The target was the exodeoxyribonuclease 7 small subunit from Alphaproteobacteria.

Target sequence: MTKPETSPLPENFEQAMGELETIVRQLESGQDSLENSISLYERGIQLKKYCENQLEDAQMKIEKLTFDALGAPAKSETLK

Starting minibinder sequence: PSVAEAEIMAEKKAAKISKLLKEKDYEKVVEELEELLNYVSDEGRKKVKEALKLAKPNKRYSKAKKALEGPEEENN

Computed backbone of the complex, before any changes:
């Protein structure tokens, strides 16, 4: 057993978050063997990276939506 | 408050939200977005609600990240 096989990527952000939270609780409980704890932590890091990539796009979208909500075109369009 | 005063308040809140996003303080981002709902038109409310749908997962992730990594900041 030289390398663990990579687990499949999550199907969506909701699934990834649920899995990450479960892994955190399992690691904090300390009930798993050393090998299982290492595998759980590696999976957690993989899920963290996935979530961060998804959230990076969200940050830009949140900012755009926030300013669009002000009705910027209606505020400063023309001479009136 | 007049319409013009509501627009000024909304602009101040939007600027604060932009700053909070750079600081990654998503708890406060969600709070400010919820307050912004009171200062925008019905069309603006749709966009703020879309922003909340994106911001709330970021708040949830921040909590899980703290739990996975533990508190990294040292107490001052």
């Amino acid at each position: 057993m030289t390398k663990p096989e990579t687990s499949p990527l999550p199907e969506n952000f909701e699934q990834a978050m649920g899995e990450l939270e479960t892994i955190v609780r399992q690691l904090e409980s300390g009930q798993d063997s050393l090998e299982n704890s290492i595998s759980l932590y590696e999976r957690g890091i993989q899920l963290k990276k996935y979530c961060e990539n998804q959230l990076e796009d969200a940050q830009m979208k949140i900012e755009k939506l926030t300013f669009d909500a002000l009705g910027a075109p209606a505020k400063s369009e023309t001479l009136k | 408050p007049s319409v013009a005063e509501a627009e000024i308040m909304a602009e101040k809140k939007a600027a604060k939200i932009s700053k909070l996003l750079k600081e990654k303080d998503y708890e406060k981002v969600v709070e400010e977005l919820e307050e912004l709902l009171n200062y925008v038109s019905d069309e603006g409310r749709k966009k703020v609600k879309e922003a909340l749908k994106l911001a709330k997962p970021n708040k949830r992730y921040s909590k899980a990240k703290k739990a996975l990594e533990g508190p990294e900041e040292e107490n001052n």

All structures here were computed models, and all binding outcomes were predicted from them rather than measured.

The first trial put lysine in place of both Leu36 and Leu54 of the binder, and it scored far below the starting design, which remained the template. Leu54 had rested against the target's Lys61 and Ile62, while Leu36 had only grazed the target's Thr66 and Leu70. The variant could not be placed reliably on the target. Charges in these nonpolar positions may have disturbed the interface or the binder's own fold.

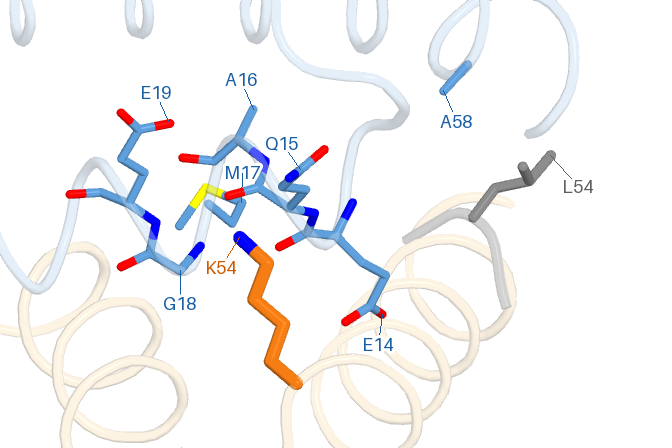
Lysine (orange) in place of binder Leu54 (gray), overlaid on the template's pose, with target residues including Glu14, Met17 and Ala58 in blue. Here and below, any dashes link polar atoms that lie close in one sampled model; only those that persist from model to model count as bonds in the text.

With arginine in place of Lys47 and aspartate in place of Tyr61, the binder came out far behind in the prediction. Lys47 had lain against the target's Leu65, Asp68 and Ala69. Tyr61 had nestled among the target's Met17, Leu20, Lys48, Cys51, Glu52 and Leu55, hydrogen bonding to Glu52. Again no dependable pose emerged. Aspartate seemed the likelier cause, since it swapped a broad ring for a short acid in a largely nonpolar site, whereas arginine preserved the charge.

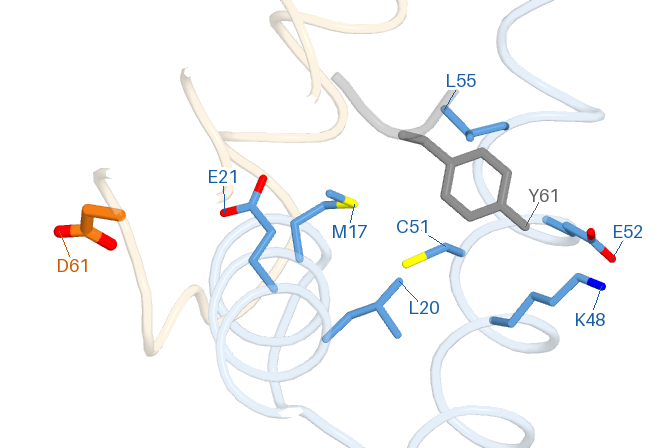
Aspartate in place of binder Tyr61, overlaid on the template's pose, with target Met17, Leu20, Lys48, Glu52 and Leu55.

Next the binder received valine in place of Leu21 and glutamate in place of Arg60, and it scored below the template. Leu21 had reached the target's Gln59, Ile62 and Glu63, but valine met only Gln59 and lacked the backbone hydrogen bond to it. Arg60 had formed salt bridges with the target's Glu14 and Glu21 and leaned on its Met17, whereas glutamate merely brushed Met17. Both the shorter reach and an acid facing other acids could have contributed.

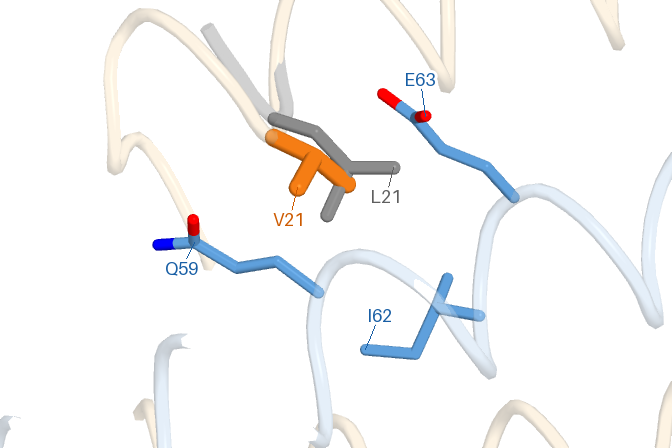
Valine in place of binder Leu21, with target Gln59, Ile62 and Glu63.

Isoleucine in place of both Ala4 and Ala14 left the binder about level with the template. Position 4 made no lasting contact in either form. At position 14, the larger side chain kept the target's Leu70 and traded its Phe67 for Thr66. Binder Leu36 also gained Thr66, while binder Ser18 lost Phe67. These exchanges apparently balanced out, and neither change was kept.

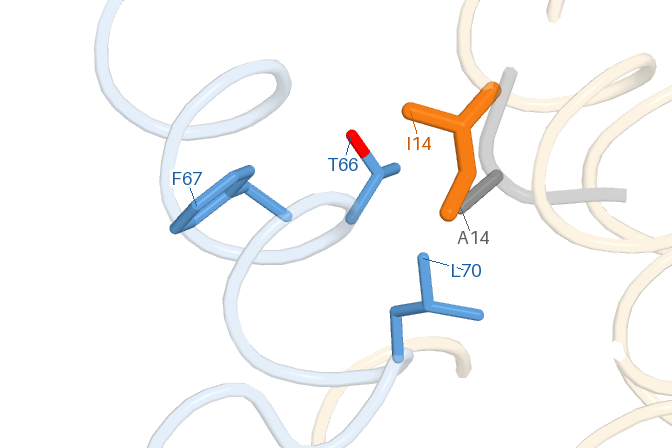
Isoleucine in place of binder Ala14, with target Thr66, Phe67 and Leu70.

The fifth trial, lysine in place of the binder's Pro57, came out far ahead in the prediction and became the template. Lysine sat against the target's Phe13, just as proline had. Farther along, binder Lys65 gained target Lys48, binder Ala67 gained target Val24, and binder Leu68 exchanged Val24 for target Gly44. Proline lacks the backbone hydrogen that helices use for hydrogen bonding, so replacing it may have let the binder's third helix settle better along the target.

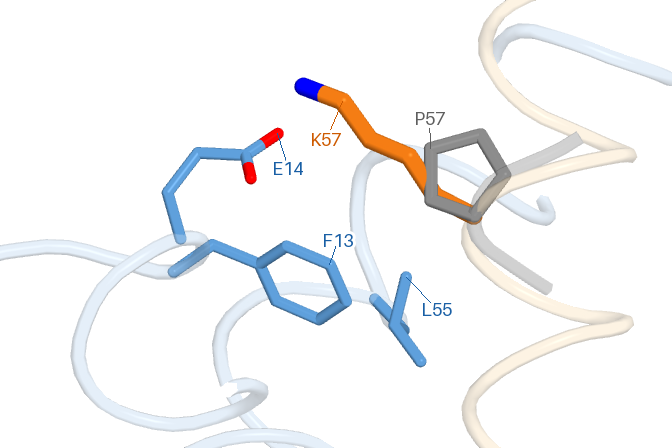
Lysine in place of binder Pro57, with target Phe13, Glu14 and Leu55.

A binder with aspartate in place of both Leu21 and Lys47 scored far below this new template. Asp21 only skimmed the target's Gln59, Ile62 and Glu63, where leucine had fitted closely. Asp47 retained the target's Leu65 and Ala69 but lost its Asp68. Each change put a short, negative side chain near a target acid, so repulsion probably compounded the lost packing.

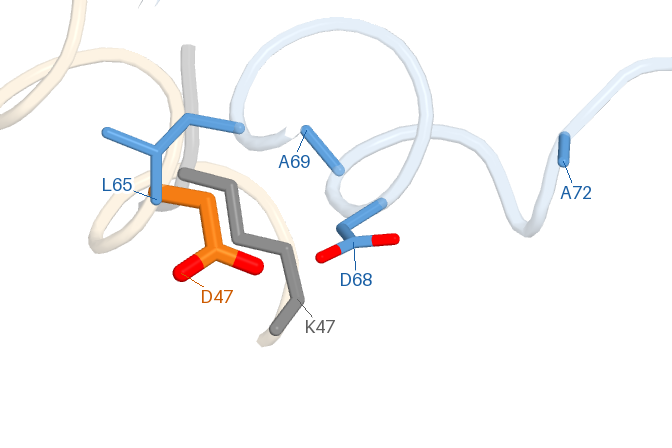
Aspartate in place of binder Lys47, with target Leu65, Asp68 and Ala69.

Asparagine in place of the binder's Lys47, tried alone, made little difference to the prediction and was not adopted. Like aspartate, it stayed against the target's Leu65 and Ala69 and gave up Asp68. That contact therefore looked dispensable, suggesting that the previous trial had suffered from the change at position 21, the negative charge at 47, or both.

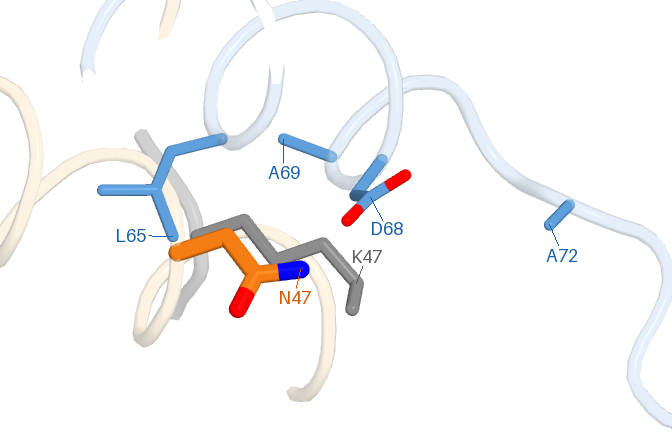
Asparagine in place of binder Lys47, with target Leu65, Asp68 and Ala69.

Valine in place of the binder's Ala14 scored about even with the template, which stayed as it was. Valine behaved as isoleucine had, holding the target's Leu70 and moving from its Phe67 to Thr66. Binder Leu36 gained Thr66 too, while binder Ser18 lost Phe67 and its hydrogen bond to target Glu63. Position 14 seemed to accept a branched side chain without profiting from it.

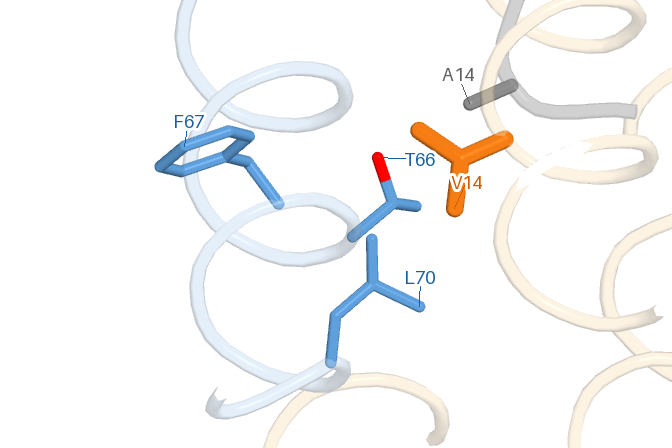
Valine in place of binder Ala14, with target Thr66, Phe67 and Leu70.

When valine went in place of Ala51, the binder came out far behind in the prediction. Both residues touched the target's Ile62 and Leu65, and the losses appeared elsewhere: binder Ala14 and Ser18 left target Phe67, and binder Lys47 left target Leu65. Alanine probably allowed a close approach that a larger group obstructed, and valine also suits helices less well. The same substitution could thus be harmless at one site and costly at another.

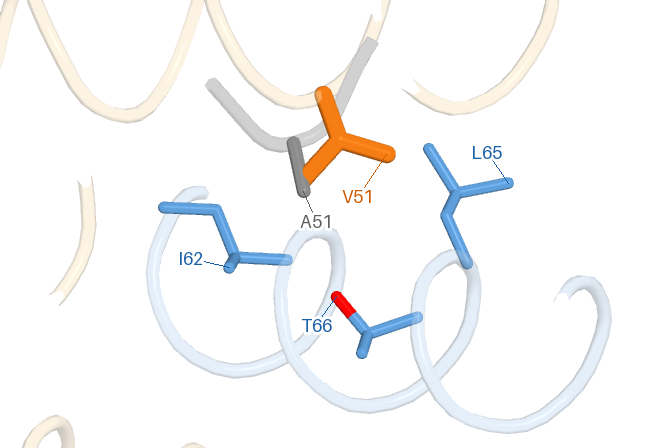
Valine in place of binder Ala51, with target Ile62, Leu65 and Thr66.

The tenth trial gave the binder methionine in place of Val40 and proline in place of Ala51, and it scored below the template. Val40 had rested on the target's Ala69, whereas methionine only grazed Ala69 and Leu70. Proline kept the target's Ile62 and Leu65, but binder Ala14, Ser18 and Lys47 each lost some packing. Proline may have distorted the helix, although its effect could not be separated from methionine's.

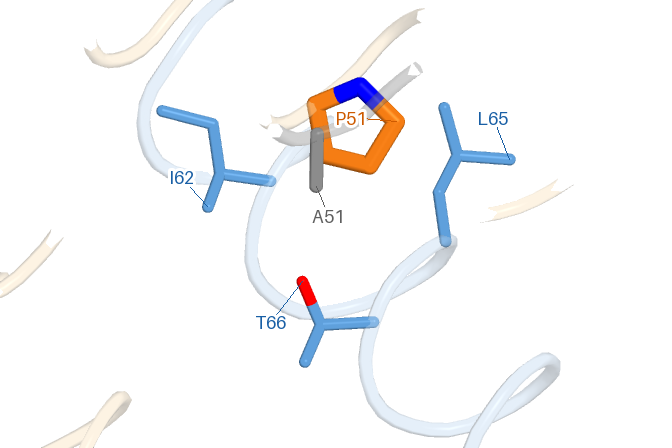
Proline in place of binder Ala51, with target Ile62, Leu65 and Thr66.

With phenylalanine in place of the binder's Glu43, the prediction was essentially unchanged. Glutamate had made no persistent contact, and the new ring reached Ala72 in a target loop. Meeting so small a side chain at the edge of the interface presumably buried too little surface to matter, and the change was dropped.

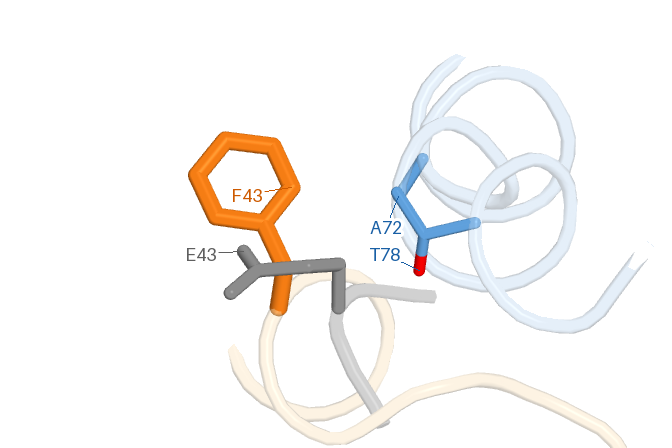
Phenylalanine in place of binder Glu43, with target Ala72 and Thr78.

The binder then took tryptophan in place of Leu68 and phenylalanine in place of Pro71, and it scored above the template. Leu68 had touched the target's Tyr41 and Gly44, and tryptophan extended that patch to Val24, Leu27 and Lys48. Phe71 met the target's Leu27 and Tyr41, where proline had had no stable partner. Binder Glu72 gained a hydrogen bond to Tyr41, although some contacts disappeared, including the salt bridge from binder Glu69 to target Lys48. The rings plausibly covered this largely nonpolar surface more fully, but neither was tested alone. Both joined Lys57 in the template.

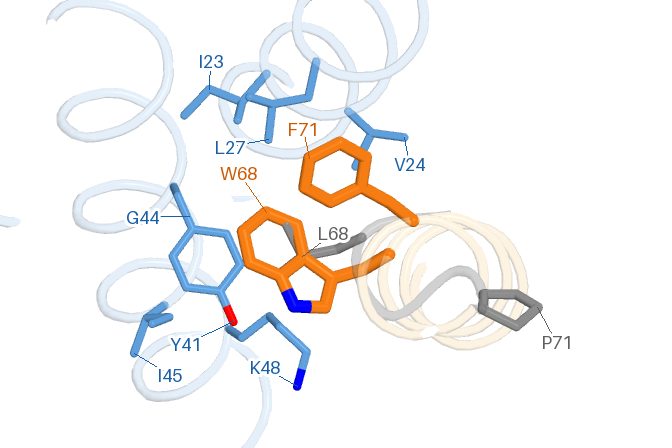
Tryptophan and phenylalanine in place of binder Leu68 and Pro71, with target Val24, Leu27, Tyr41, Gly44 and Lys48.

Tyrosine in place of Val40, together with tryptophan in place of Lys57, put the binder behind in the prediction. Tyr40 added the target's Leu70 to Ala69, and Trp57 added the target's Leu55 to Phe13. However, Lys57 had formed a salt bridge with target Glu14 in this template, and that was lost, as was the packing of binder Ala14 and Ser18 on target Phe67. Those losses may have outweighed the extra nonpolar contact.

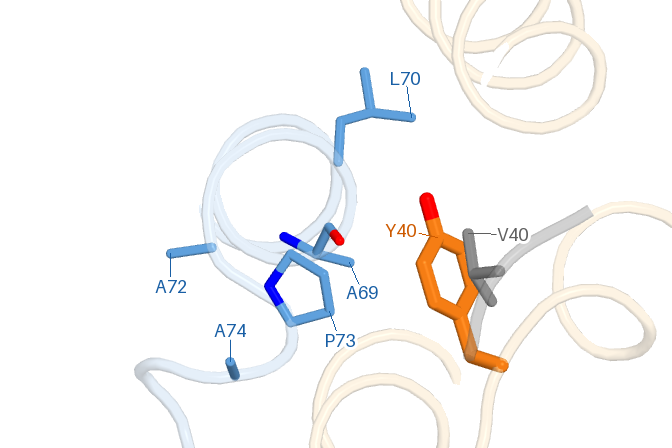
Tyrosine in place of binder Val40, with target Ala69, Leu70 and Ala72.

The fourteenth trial combined arginine in place of the binder's Glu43 with valine in place of its Trp68, and it scored far below the template. Glu43 had scarcely reached the target's Ala72, and arginine found no regular partner. Valine surrendered tryptophan's broad coverage, making only glancing contact with the target's Leu20, Val24 and Ile45. Since position 43 had tolerated an earlier change, the missing ring was the more probable cause.

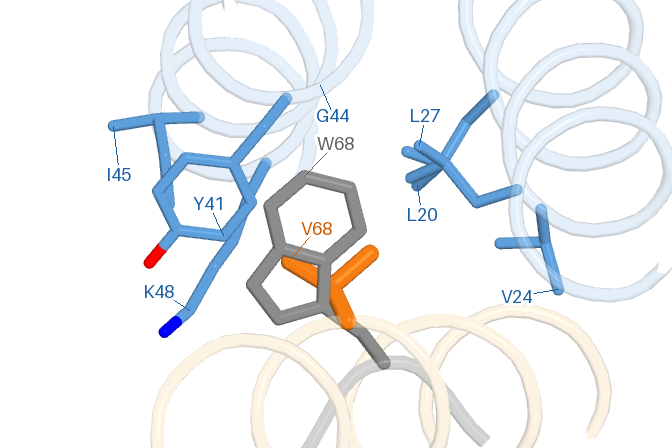
Valine in place of binder Trp68, with target Leu20, Val24, Leu27, Tyr41 and Ile45.

Carrying arginine in place of both Ala51 and Leu54, the binder came out far behind in the prediction. Arg51 still met the target's Ile62 and Leu65, but Arg54 lost leucine's hold on the target's Lys61 and Ile62 and just brushed Glu63. The whole binder shifted, and its Ala14, Ile17 and Ser18 lost contacts along the first helix. Long, charged side chains appeared to fit poorly in this closely packed stretch.

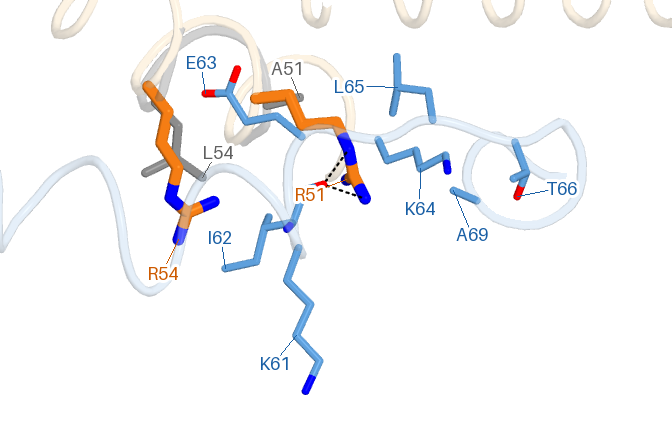
Arginine in place of binder Ala51 and Leu54, with target Lys61, Ile62, Glu63 and Leu65.

Asparagine in place of the binder's Lys47 was tried again, now on the current template, and scored on a par with it. As before, it kept the target's Leu65 and Ala69 and lost Asp68. Binder Trp68 gained target Ile45, while binder Ile17 and Ser18 lost some packing. The result supported the view that position 47 did not need a positive charge, though the template retained lysine.

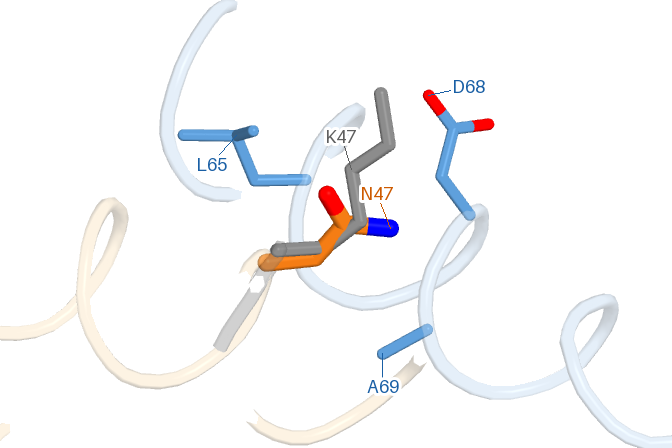
Asparagine in place of binder Lys47, with target Leu65, Asp68 and Ala69.

A binder with tyrosine in place of Asn58 and arginine in place of Glu72 scored below the template. Asn58 had touched only the target's Leu55. Tyrosine added the target's Ala58, Gln59 and Ile62, with hydrogen bonds to Leu55 and Gln59. Arg72 preserved glutamate's packing and hydrogen bond with target Tyr41. The contacts looked richer and did not explain the result.

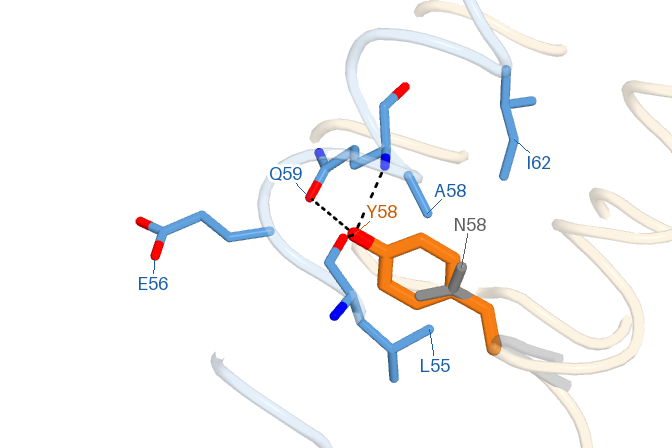
Tyrosine in place of binder Asn58, with target Leu55, Ala58, Gln59 and Ile62.

Tyrosine in place of Ala51, paired with methionine in place of Ala64, left the binder far behind in the prediction. Met64 settled against the target's Met17, Leu20 and Val24, which alanine had hardly reached. Tyr51 kept the target's Leu65 but lost Ile62, and the binder shifted, again costing its Ala14, Ile17 and Ser18 contacts. The resemblance to the trial with arginine at 51 pointed to crowding there, leaving methionine's own effect unknown.

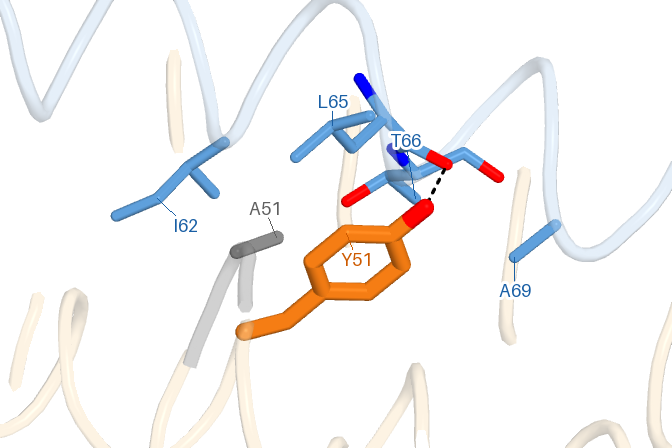
Tyrosine in place of binder Ala51, with target Ile62, Leu65, Thr66 and Ala69.

The best design overall came from the twelfth trial, and it scored far above the starting binder in the prediction. It carried lysine in place of Pro57, tryptophan in place of Leu68 and phenylalanine in place of Pro71.

Final sequence: PSVAEAEIMAEKKAAKISKLLKEKDYEKVVEELEELLNYVSDEGRKKVKEALKLAKKNKRYSKAKKAWEGFEEENN

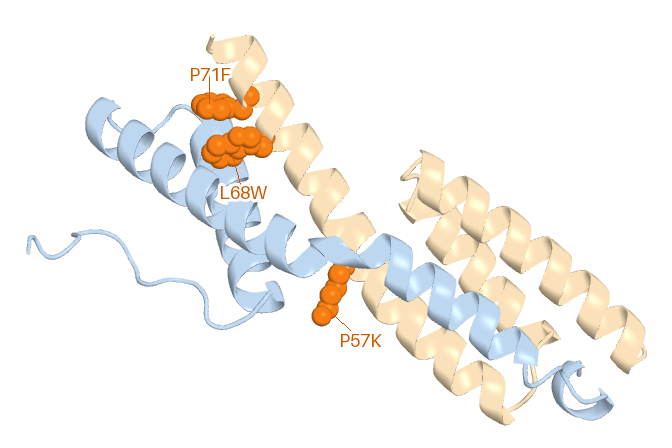
The whole final complex, with the target in pale blue, the binder in pale orange and the side chains that differ from the start as orange spheres.

Against this target, the predictions favored a binder whose third helix carried most of the interface, with large rings facing broad nonpolar patches. Binder Tyr61 sat among the target's Met17, Leu20 and Leu55, and binder Trp68 and Phe71 covered the area around the target's Val24, Leu27 and Tyr41. Leucines at binder positions 21 and 54 suited the surface around target Ile62, and the binder's positive Lys57 and Arg60 complemented the target's Glu14 and Glu21. Most of these preferences were inferred from paired changes. The firmest, each isolated by a single change, were for lysine over proline at binder position 57 and for small alanine over valine at 51, facing the target's Ile62 and Leu65.

The predictions went against every design that replaced binder Ala51, shrank the rings at 61 or 68, shortened Leu21, put a charge at 54 or reversed the charge at 60. Binder positions 4, 14, 43 and 47 tolerated some changes without benefit. Extra contacts alone did not ensure better predicted binding, and the favored design combined a close fit at position 51, matched charges and aromatic coverage along a third helix relieved of its prolines.